# Mutating a minibinder against a Verrucomicrobiota DUF4286 protein

The target is a DUF4286 domain-containing protein from a Verrucomicrobiota bacterium.

Target sequence: MIIYSVTVTIEAAIEREWLDWMQRVHVPDVLRTGCFAGATIYRPVEPKSDEPTYVIQYRCSSLAEYQRYRDDFAPALQKQHSNRFSGRFCASRQILQET

Starting binder sequence: MNFEVLGMKYDKKLEIVSLRVKFEGKSFKVQFADNDNKFSFAAVDPLDENGKIDDFKGISEAEVKALIKEGIKFLEEYVKKQ

Structure prediction before any mutation:
């Protein structure tokens, strides 16, 4: 199993709005691509940033399915997020393999 | 440290500009949504030696913030020069 892990830091003022929108709109839209079997949103117990930080982990059956998402769907979904929260977040990703 | 733009591509369908950059000895692809020459951060990825996204490299929050700042600065200057 492959985990597509996205770490997002966001302005404190929009944390509640961002989390609500992620749960109701963005994460469902990512799942609707069919590339992932499910998703979970985590908050780090000991965050490395002064700003609110969340980790979204999408479960994927293979690296190839993740790469299909990355190449075919991710740009549009990243723009969806950027258009809504312009200049109020930063994000990075990591790919994990279950051992 | 140096921020150097090595390449630029524009996706007409999505209206996303992608910069290939070298920053502190590392290469990155930084993408910005373009709304009528108003640029906002969309994504950043480390690049391998062949200029492709390296799914296995990490990037720090400090690197992300610096790449966003320098990328927007570059794009704003680029648009001014036409």
């Amino acid at each position: 199993m492959i985990i597509y892990s996205v770490t997002v830091t966001i302005e404190a003022a929009i944390e509640r709005e961002w989390l609500d929108w992620m749960q109701r709109v963005h994460v469902p839209d990512v799942l609707r691509t069919g590339c992932f079997a499910g998703a979970t949103i985590y908050r780090p117990v000991e965050p490395k940033s002064d700003e609110p930080t969340y980790v979204i982990q999408y479960r994927c059956s293979s690296l190839a399915e993740y790469q299909r998402y990355r190449d075919d769907f991710a740009p549009a979904l990243q723009k969806q997020h950027s258009n809504r929260f312009s200049g109020r977040f930063c994000a990075s990703r990591q790919i994990l393999q279950e051992t | 440290m140096n921020f150097e733009v090595l390449g630029m591509k524009y996706d007409k369908k999505l209206e996303i500009v992608s910069l290939r950059v070298k920053f502190e000895g590392k290469s990155f692809k930084v993408q910005f949504a373009d709304n009528d020459n108003k640029f906002s951060f969309a994504a950043v990825d480390p690049l391998d030696e062949n200029g492709k996204i390296d799914d296995f490299k990490g990037i720090s929050e400090a690197e992300v913030k610096a790449l966003i700042k320098e990328g927007i600065k570059f794009l704003e200057e680029y648009v001014k020069k036409q």

All structures and binding effects described here are computed predictions, not experimental measurements.

## 1. Variant D45Y

The D45Y variant, modelled with the target, seems no different as a binder. On binder strand 4, D45 forms a salt bridge with target R93. Tyrosine instead lies against target R70 and hydrogen-bonds to target Q78, which loses its contact with binder A43. The exchange appears roughly even, and the starting design remains the current lead.

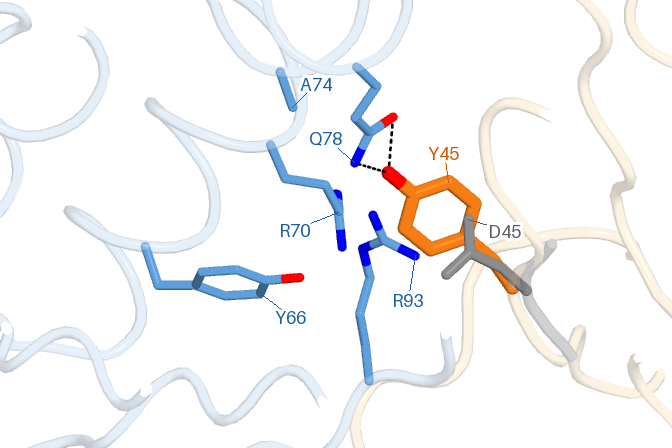
D45Y, with the old side chain in gray, the new one in orange, and target Y66, R70, A74, Q78 and R93 in blue. Dashes in these pictures mark polar contacts in a single prediction; the description keeps to bonds found in a majority of the models.

## 2. Variant D55E

D55E is predicted to be binding-neutral and is not kept. This binder loop aspartate hydrogen-bonds to target Q67 and pairs with target R70 and R93. Of these, glutamate retains only the R70 salt bridge, but it meets target Y66 and I95 and forms a backbone-to-backbone hydrogen bond with the latter. Binder F56 gains contacts with target Q94 and I95, while binder A43 and I53 lose their packing. Gains and losses seem to cancel.

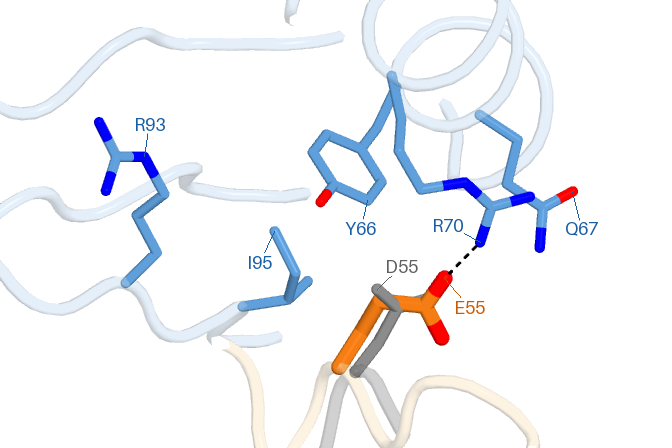
D55E with target Y66, Q67, R70, R93 and I95.

## 3. Variant A43L

With A43L applied, predicted binding is greatly reduced, so alanine stays. Binder A43, on strand 4, rests against target Q78. The leucine variant cannot be placed reliably on the target, so I can only infer that the site lacks room for it.

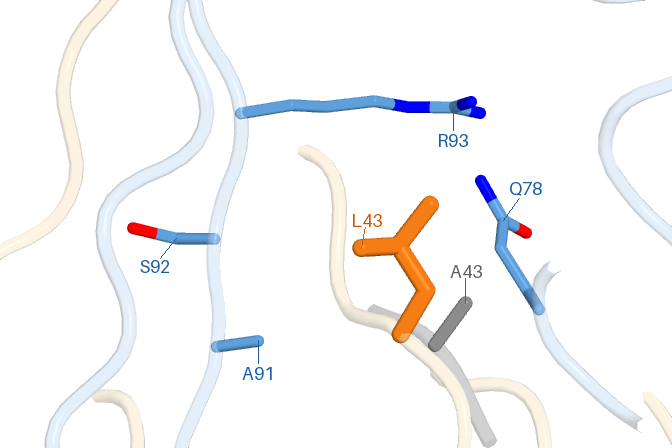
A43L with target Q78, A91, S92 and R93.

## 4. Variant K81S

If the binder acquires K81S, the complex is expected to be about as stable as before. Neither lysine nor serine at this helix position touches the target consistently, which fits the indifference. The mutation is dropped.

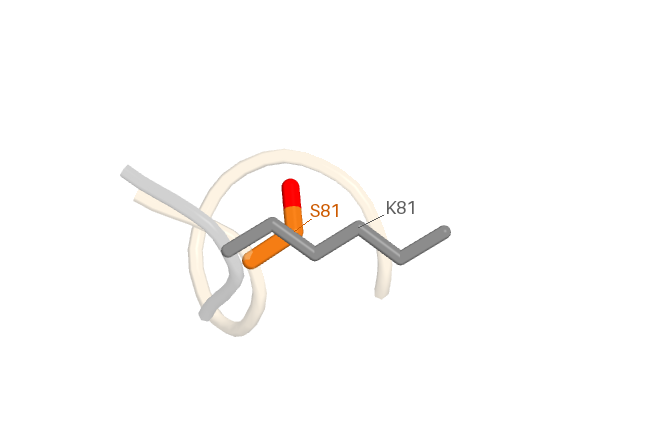
K81S, with no target residue close enough to draw.

## 5. Variant F56Y

Modelled in the complex, F56Y looks like a much stronger binder and becomes the current lead. Both rings at this loop position only graze target L63, and the one change elsewhere is a lost hydrogen bond between binder E61 and target S49. The contacts do not explain why adding a hydroxyl helps so much.

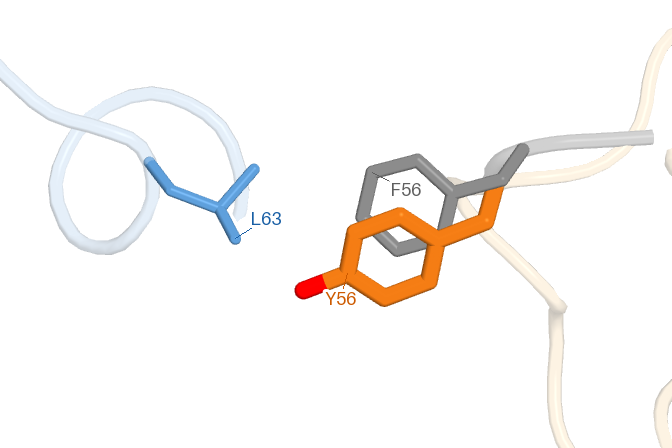
F56Y with target L63.

## 6. Variant E15K

E15K is a predicted loss for binding and is set aside. Either residue at this strand 2 position makes a backbone hydrogen bond with target K79. The likely cost is electrostatic: glutamate complements that lysine, and forms a salt bridge with it in the starting design, whereas another lysine would repel it.

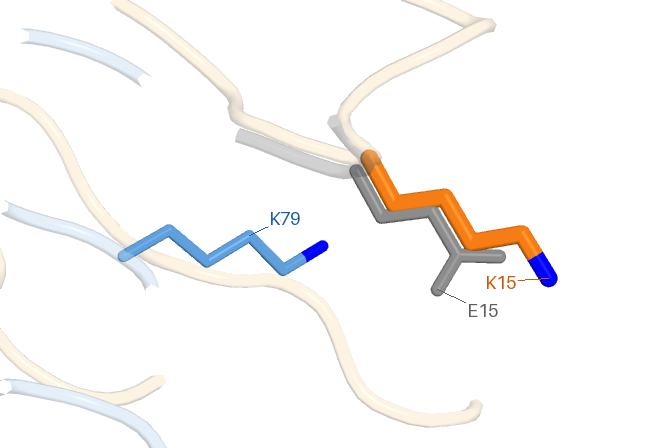
E15K with target K79.

## 7. Variant D34P

With D34P in place, computed binding is reduced, and the current lead stands. Binder D34, on strand 3, only brushes target K79, and proline makes no lasting contact. However, hydrogen bonds disappear from binder N35 to target N83, and from binder S40 and F41 to target S82. Proline restricts the backbone and lacks an amide hydrogen, so it probably distorts the strands presenting these residues.

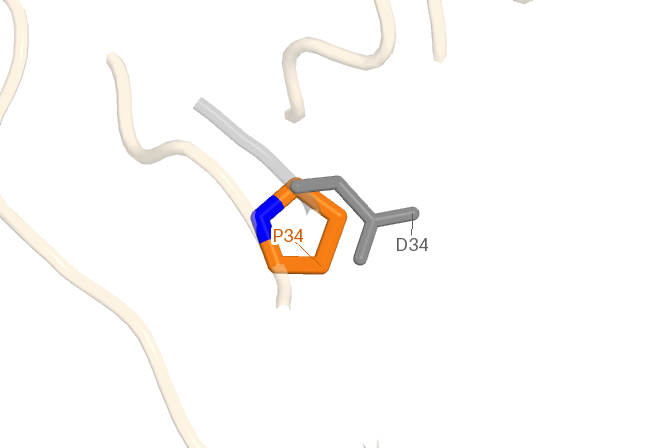
D34P, with no target residue within drawing range.

## 8. Variant F41V

Should the binder acquire F41V, the complex is predicted to be far less stable, so phenylalanine stays. Binder F41, on strand 4, nestles against target F89, C90 and A91 and shares a backbone hydrogen bond with target S82. Valine gives no trustworthy bound arrangement, presumably because it is too short to cover this nonpolar patch.

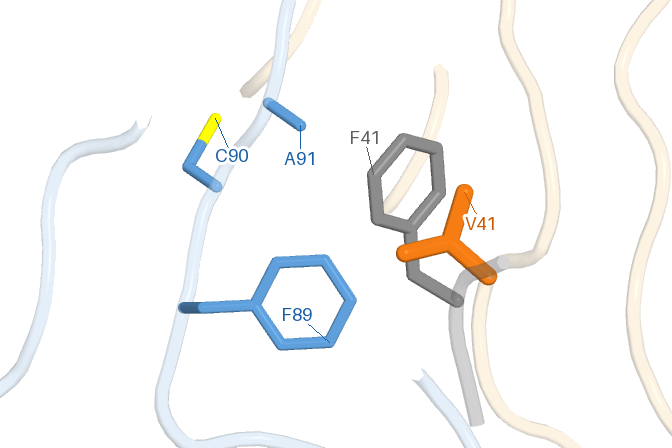
F41V with target F89, C90 and A91.

## 9. Variant L14E

The modelled L14E variant appears to be a much weaker binder and is discarded. The loop leucine covers P75 and A76 on a target helix. Glutamate keeps the A76 contact and the backbone hydrogen bond with target K79, but leaves P75. Binder E15 also loses its bond to target K79, although binder E61 regains target S49. A carboxylate is probably a poor partner for proline and alanine, which cannot replace the water it sheds.

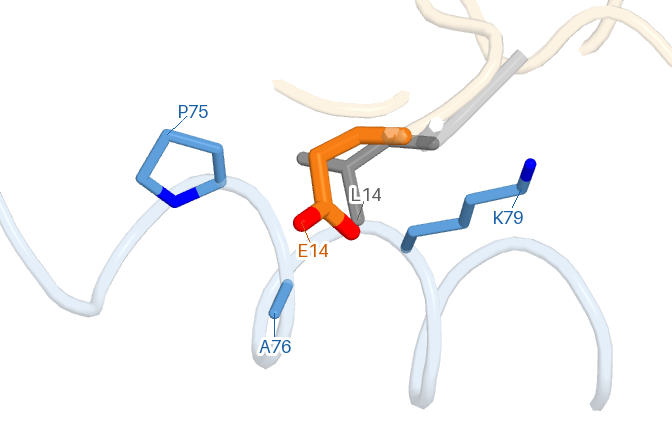
L14E with target P75, A76 and K79.

## 10. Variant D55L

D55L is a large loss for predicted binding and is not carried forward. In the current lead, the aspartate touches target Y66, hydrogen-bonds to Q67 and bridges to R70 and R93. Leucine trades the polar interactions for packing against target Y4, Y66, R93, Q94 and I95. Elsewhere, binder I68 leaves target C90 and binder E61 regains target S49. Since glutamate is tolerated here and keeps the bridge to target R70, the negative charge seems to matter more than extra packing.

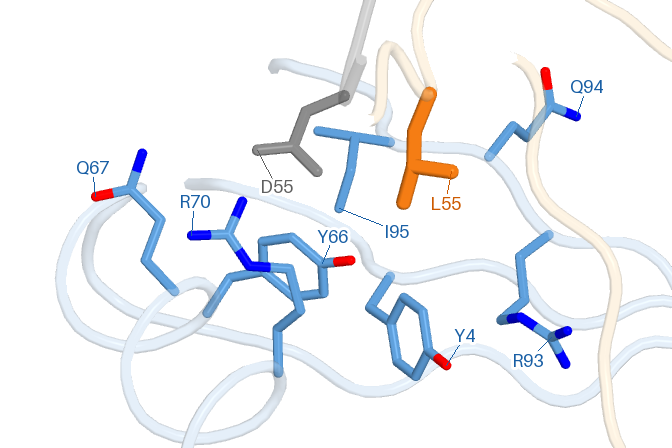
D55L with target Y4, Y66, Q67, R70, R93, Q94 and I95.

## 11. Variant A33V

With A33V applied, predicted binding is enhanced, making A33V+F56Y the current lead. Both side chains at this strand 3 position lie against target K79, and valine may cover the lysine's aliphatic stem more fully. That reading is tentative, because no new partner appears, binder E15 and I16 lose contacts with target K79, and binder S40 loses its hydrogen bond to target S82.

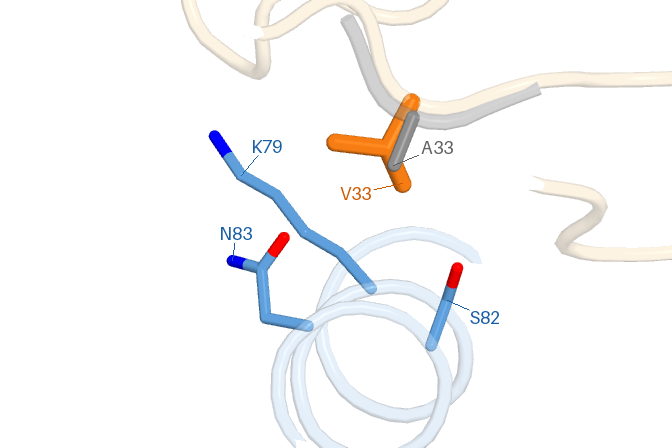
A33V with target K79, S82 and N83.

## 12. Variant K65S

Assuming the binder acquires K65S, the complex is expected to be far less stable, so lysine is retained. From the binder helix, K65 pairs with target E51 and lies against target C90. Serine loses the salt bridge and hardly reaches C90, and binder V64 leaves that residue too. A restored bridge from binder D55 to target R93 does not compensate. Lysine's length and charge probably both contribute.

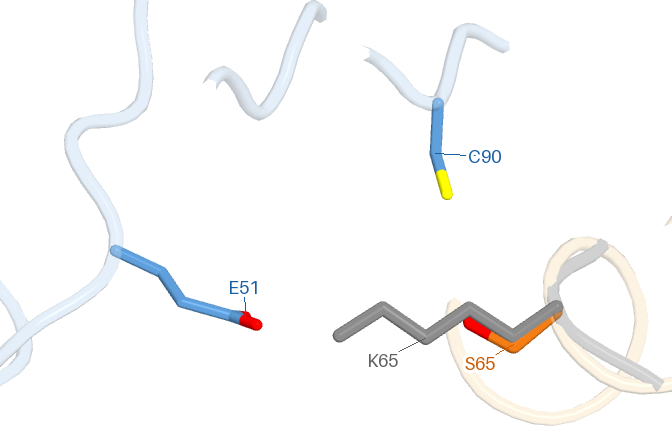
K65S with target E51 and C90.

## 13. Variant N35Y

In the modelled complex, N35Y seems a weaker binder and is not adopted. The strand 3 asparagine hydrogen-bonds to target N83, whereas tyrosine finds no stable partner. Losing that compact polar pairing apparently outweighs a recovered salt bridge between binder E15 and target K79.

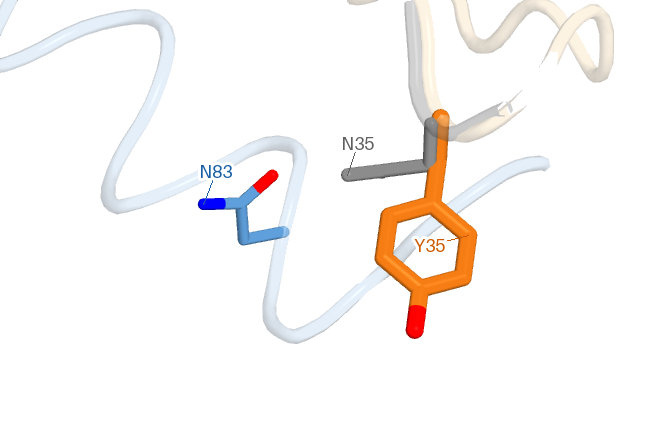
N35Y with target N83.

## 14. Variant A43E

A43E is computed to be a severe loss for binding and is rejected. Glutamate contacts target Q78 as alanine does, so the contacts alone offer no explanation. With leucine also faring badly, size is the simplest shared cause, perhaps compounded here by burying a charge.

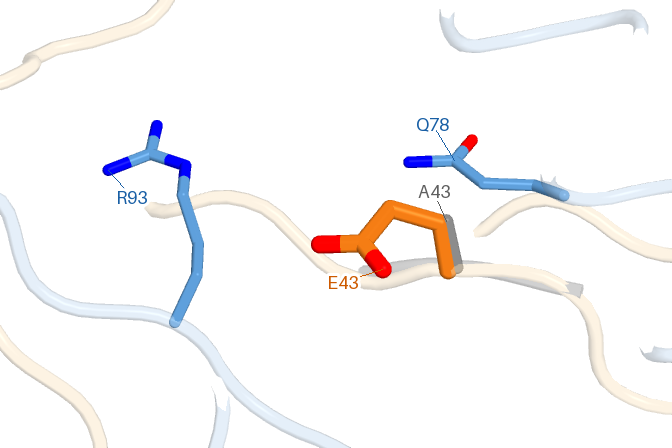
A43E with target Q78 and R93.

## 15. Variant I59W

With I59W in place, predicted binding drops sharply, and the current lead is unchanged. The loop isoleucine only skims target S92, while tryptophan presses against target S92 and R93. The added contact does not help, possibly because a bulky ring crowds this polar stretch of target strand.

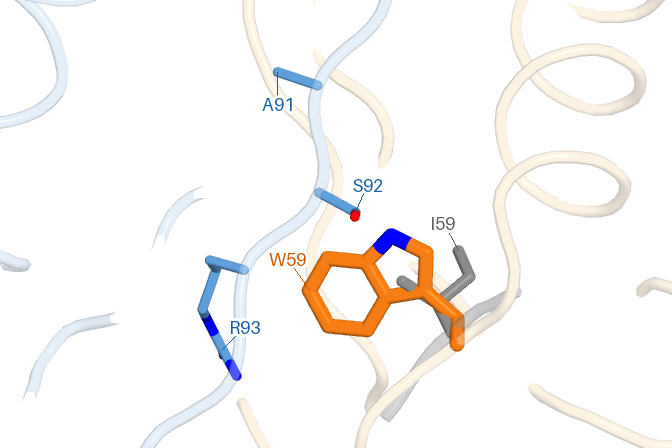
I59W with target A91, S92 and R93.

## 16. Variant I59S

If the binder acquires I59S, the complex is predicted to be more stable, and A33V+F56Y+I59S becomes the current lead. Serine itself scarcely touches target S92 and R93, but binder D54 and K57 gain backbone hydrogen bonds with R93. Binder E61 also switches its hydrogen bond from target T9 to S49. A small polar residue may let the loop settle against the target strand, which would also fit the tryptophan result.

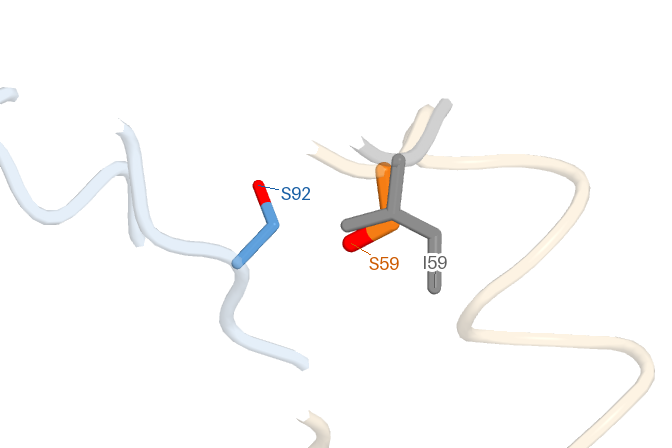
I59S with target S92.

## 17. Variant S60P

The S60P variant, as modelled, is apparently a weaker binder and is left behind. Neither residue engages the target steadily, but the loop's contacts shift. Binder D55 and Y56 pick up target I95 and Q94, respectively, while binder D54 loses target R93, I53 loses R70 and A43 loses Q78. Proline may force a less favorable loop shape.

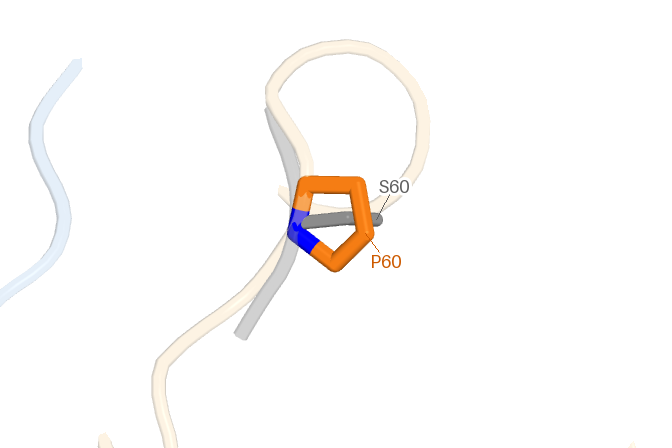
S60P, with no target residue near enough to show.

## 18. Variant P46A

P46A is a loss for predicted binding, so proline stays. Binder P46, on strand 4, only grazes target R93, and alanine has no persistent contact. The backbone hydrogen bonds linking binder D54 and K57 to that arginine vanish, suggesting that this proline helps position the loop that follows.

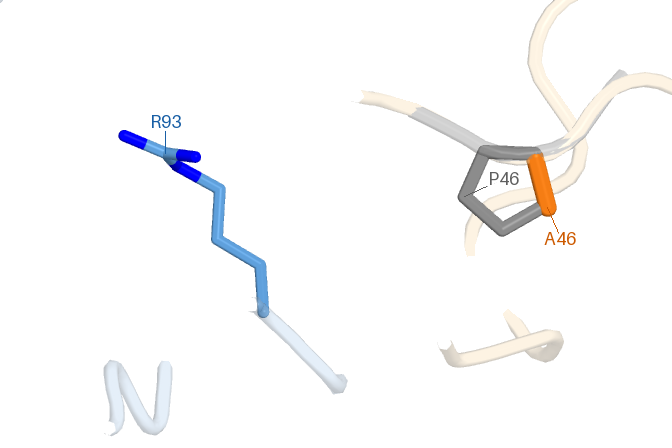
P46A with target R93.

## The final design and what the target wants

The best design is A33V+F56Y+I59S, predicted to bind far better than the start, with a confidently modelled interface.

Final binder sequence: MNFEVLGMKYDKKLEIVSLRVKFEGKSFKVQFVDNDNKFSFAAVDPLDENGKIDDYKGSSEAEVKALIKEGIKFLEEYVKKQ

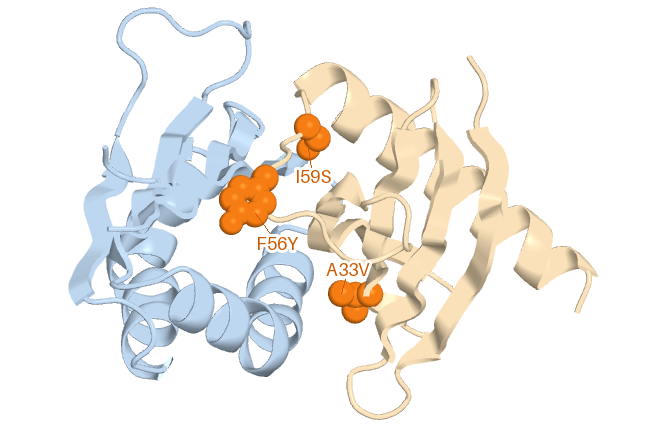
The final complex, with the target in pale blue, the binder in pale orange, and the side chains of A33V+F56Y+I59S as orange spheres.

The predictions favor nonpolar binder residues at the main packing sites: leucine at 14 against target P75 and A76, valine at 33 against target K79, and phenylalanine at 41 against target F89, C90 and A91. Around these, they favor matched polar partners: an acid at 55 for target R70, lysine at 65 for target E51, asparagine at 35 for target N83, and glutamate over lysine at 15 near target K79.

They also favor small side chains at binder positions 43 (alanine) and 59 (serine), the existing proline at 46, and tyrosine at 56, whose large benefit remains unexplained. Binder positions 45 and 81 each tolerate the one substitution tried. In the binder, the predictions argue against bulk at 43 or 59, a small residue at 41, an acid at 14, removing the charge at 55 or 65, and new prolines at 34 or 60.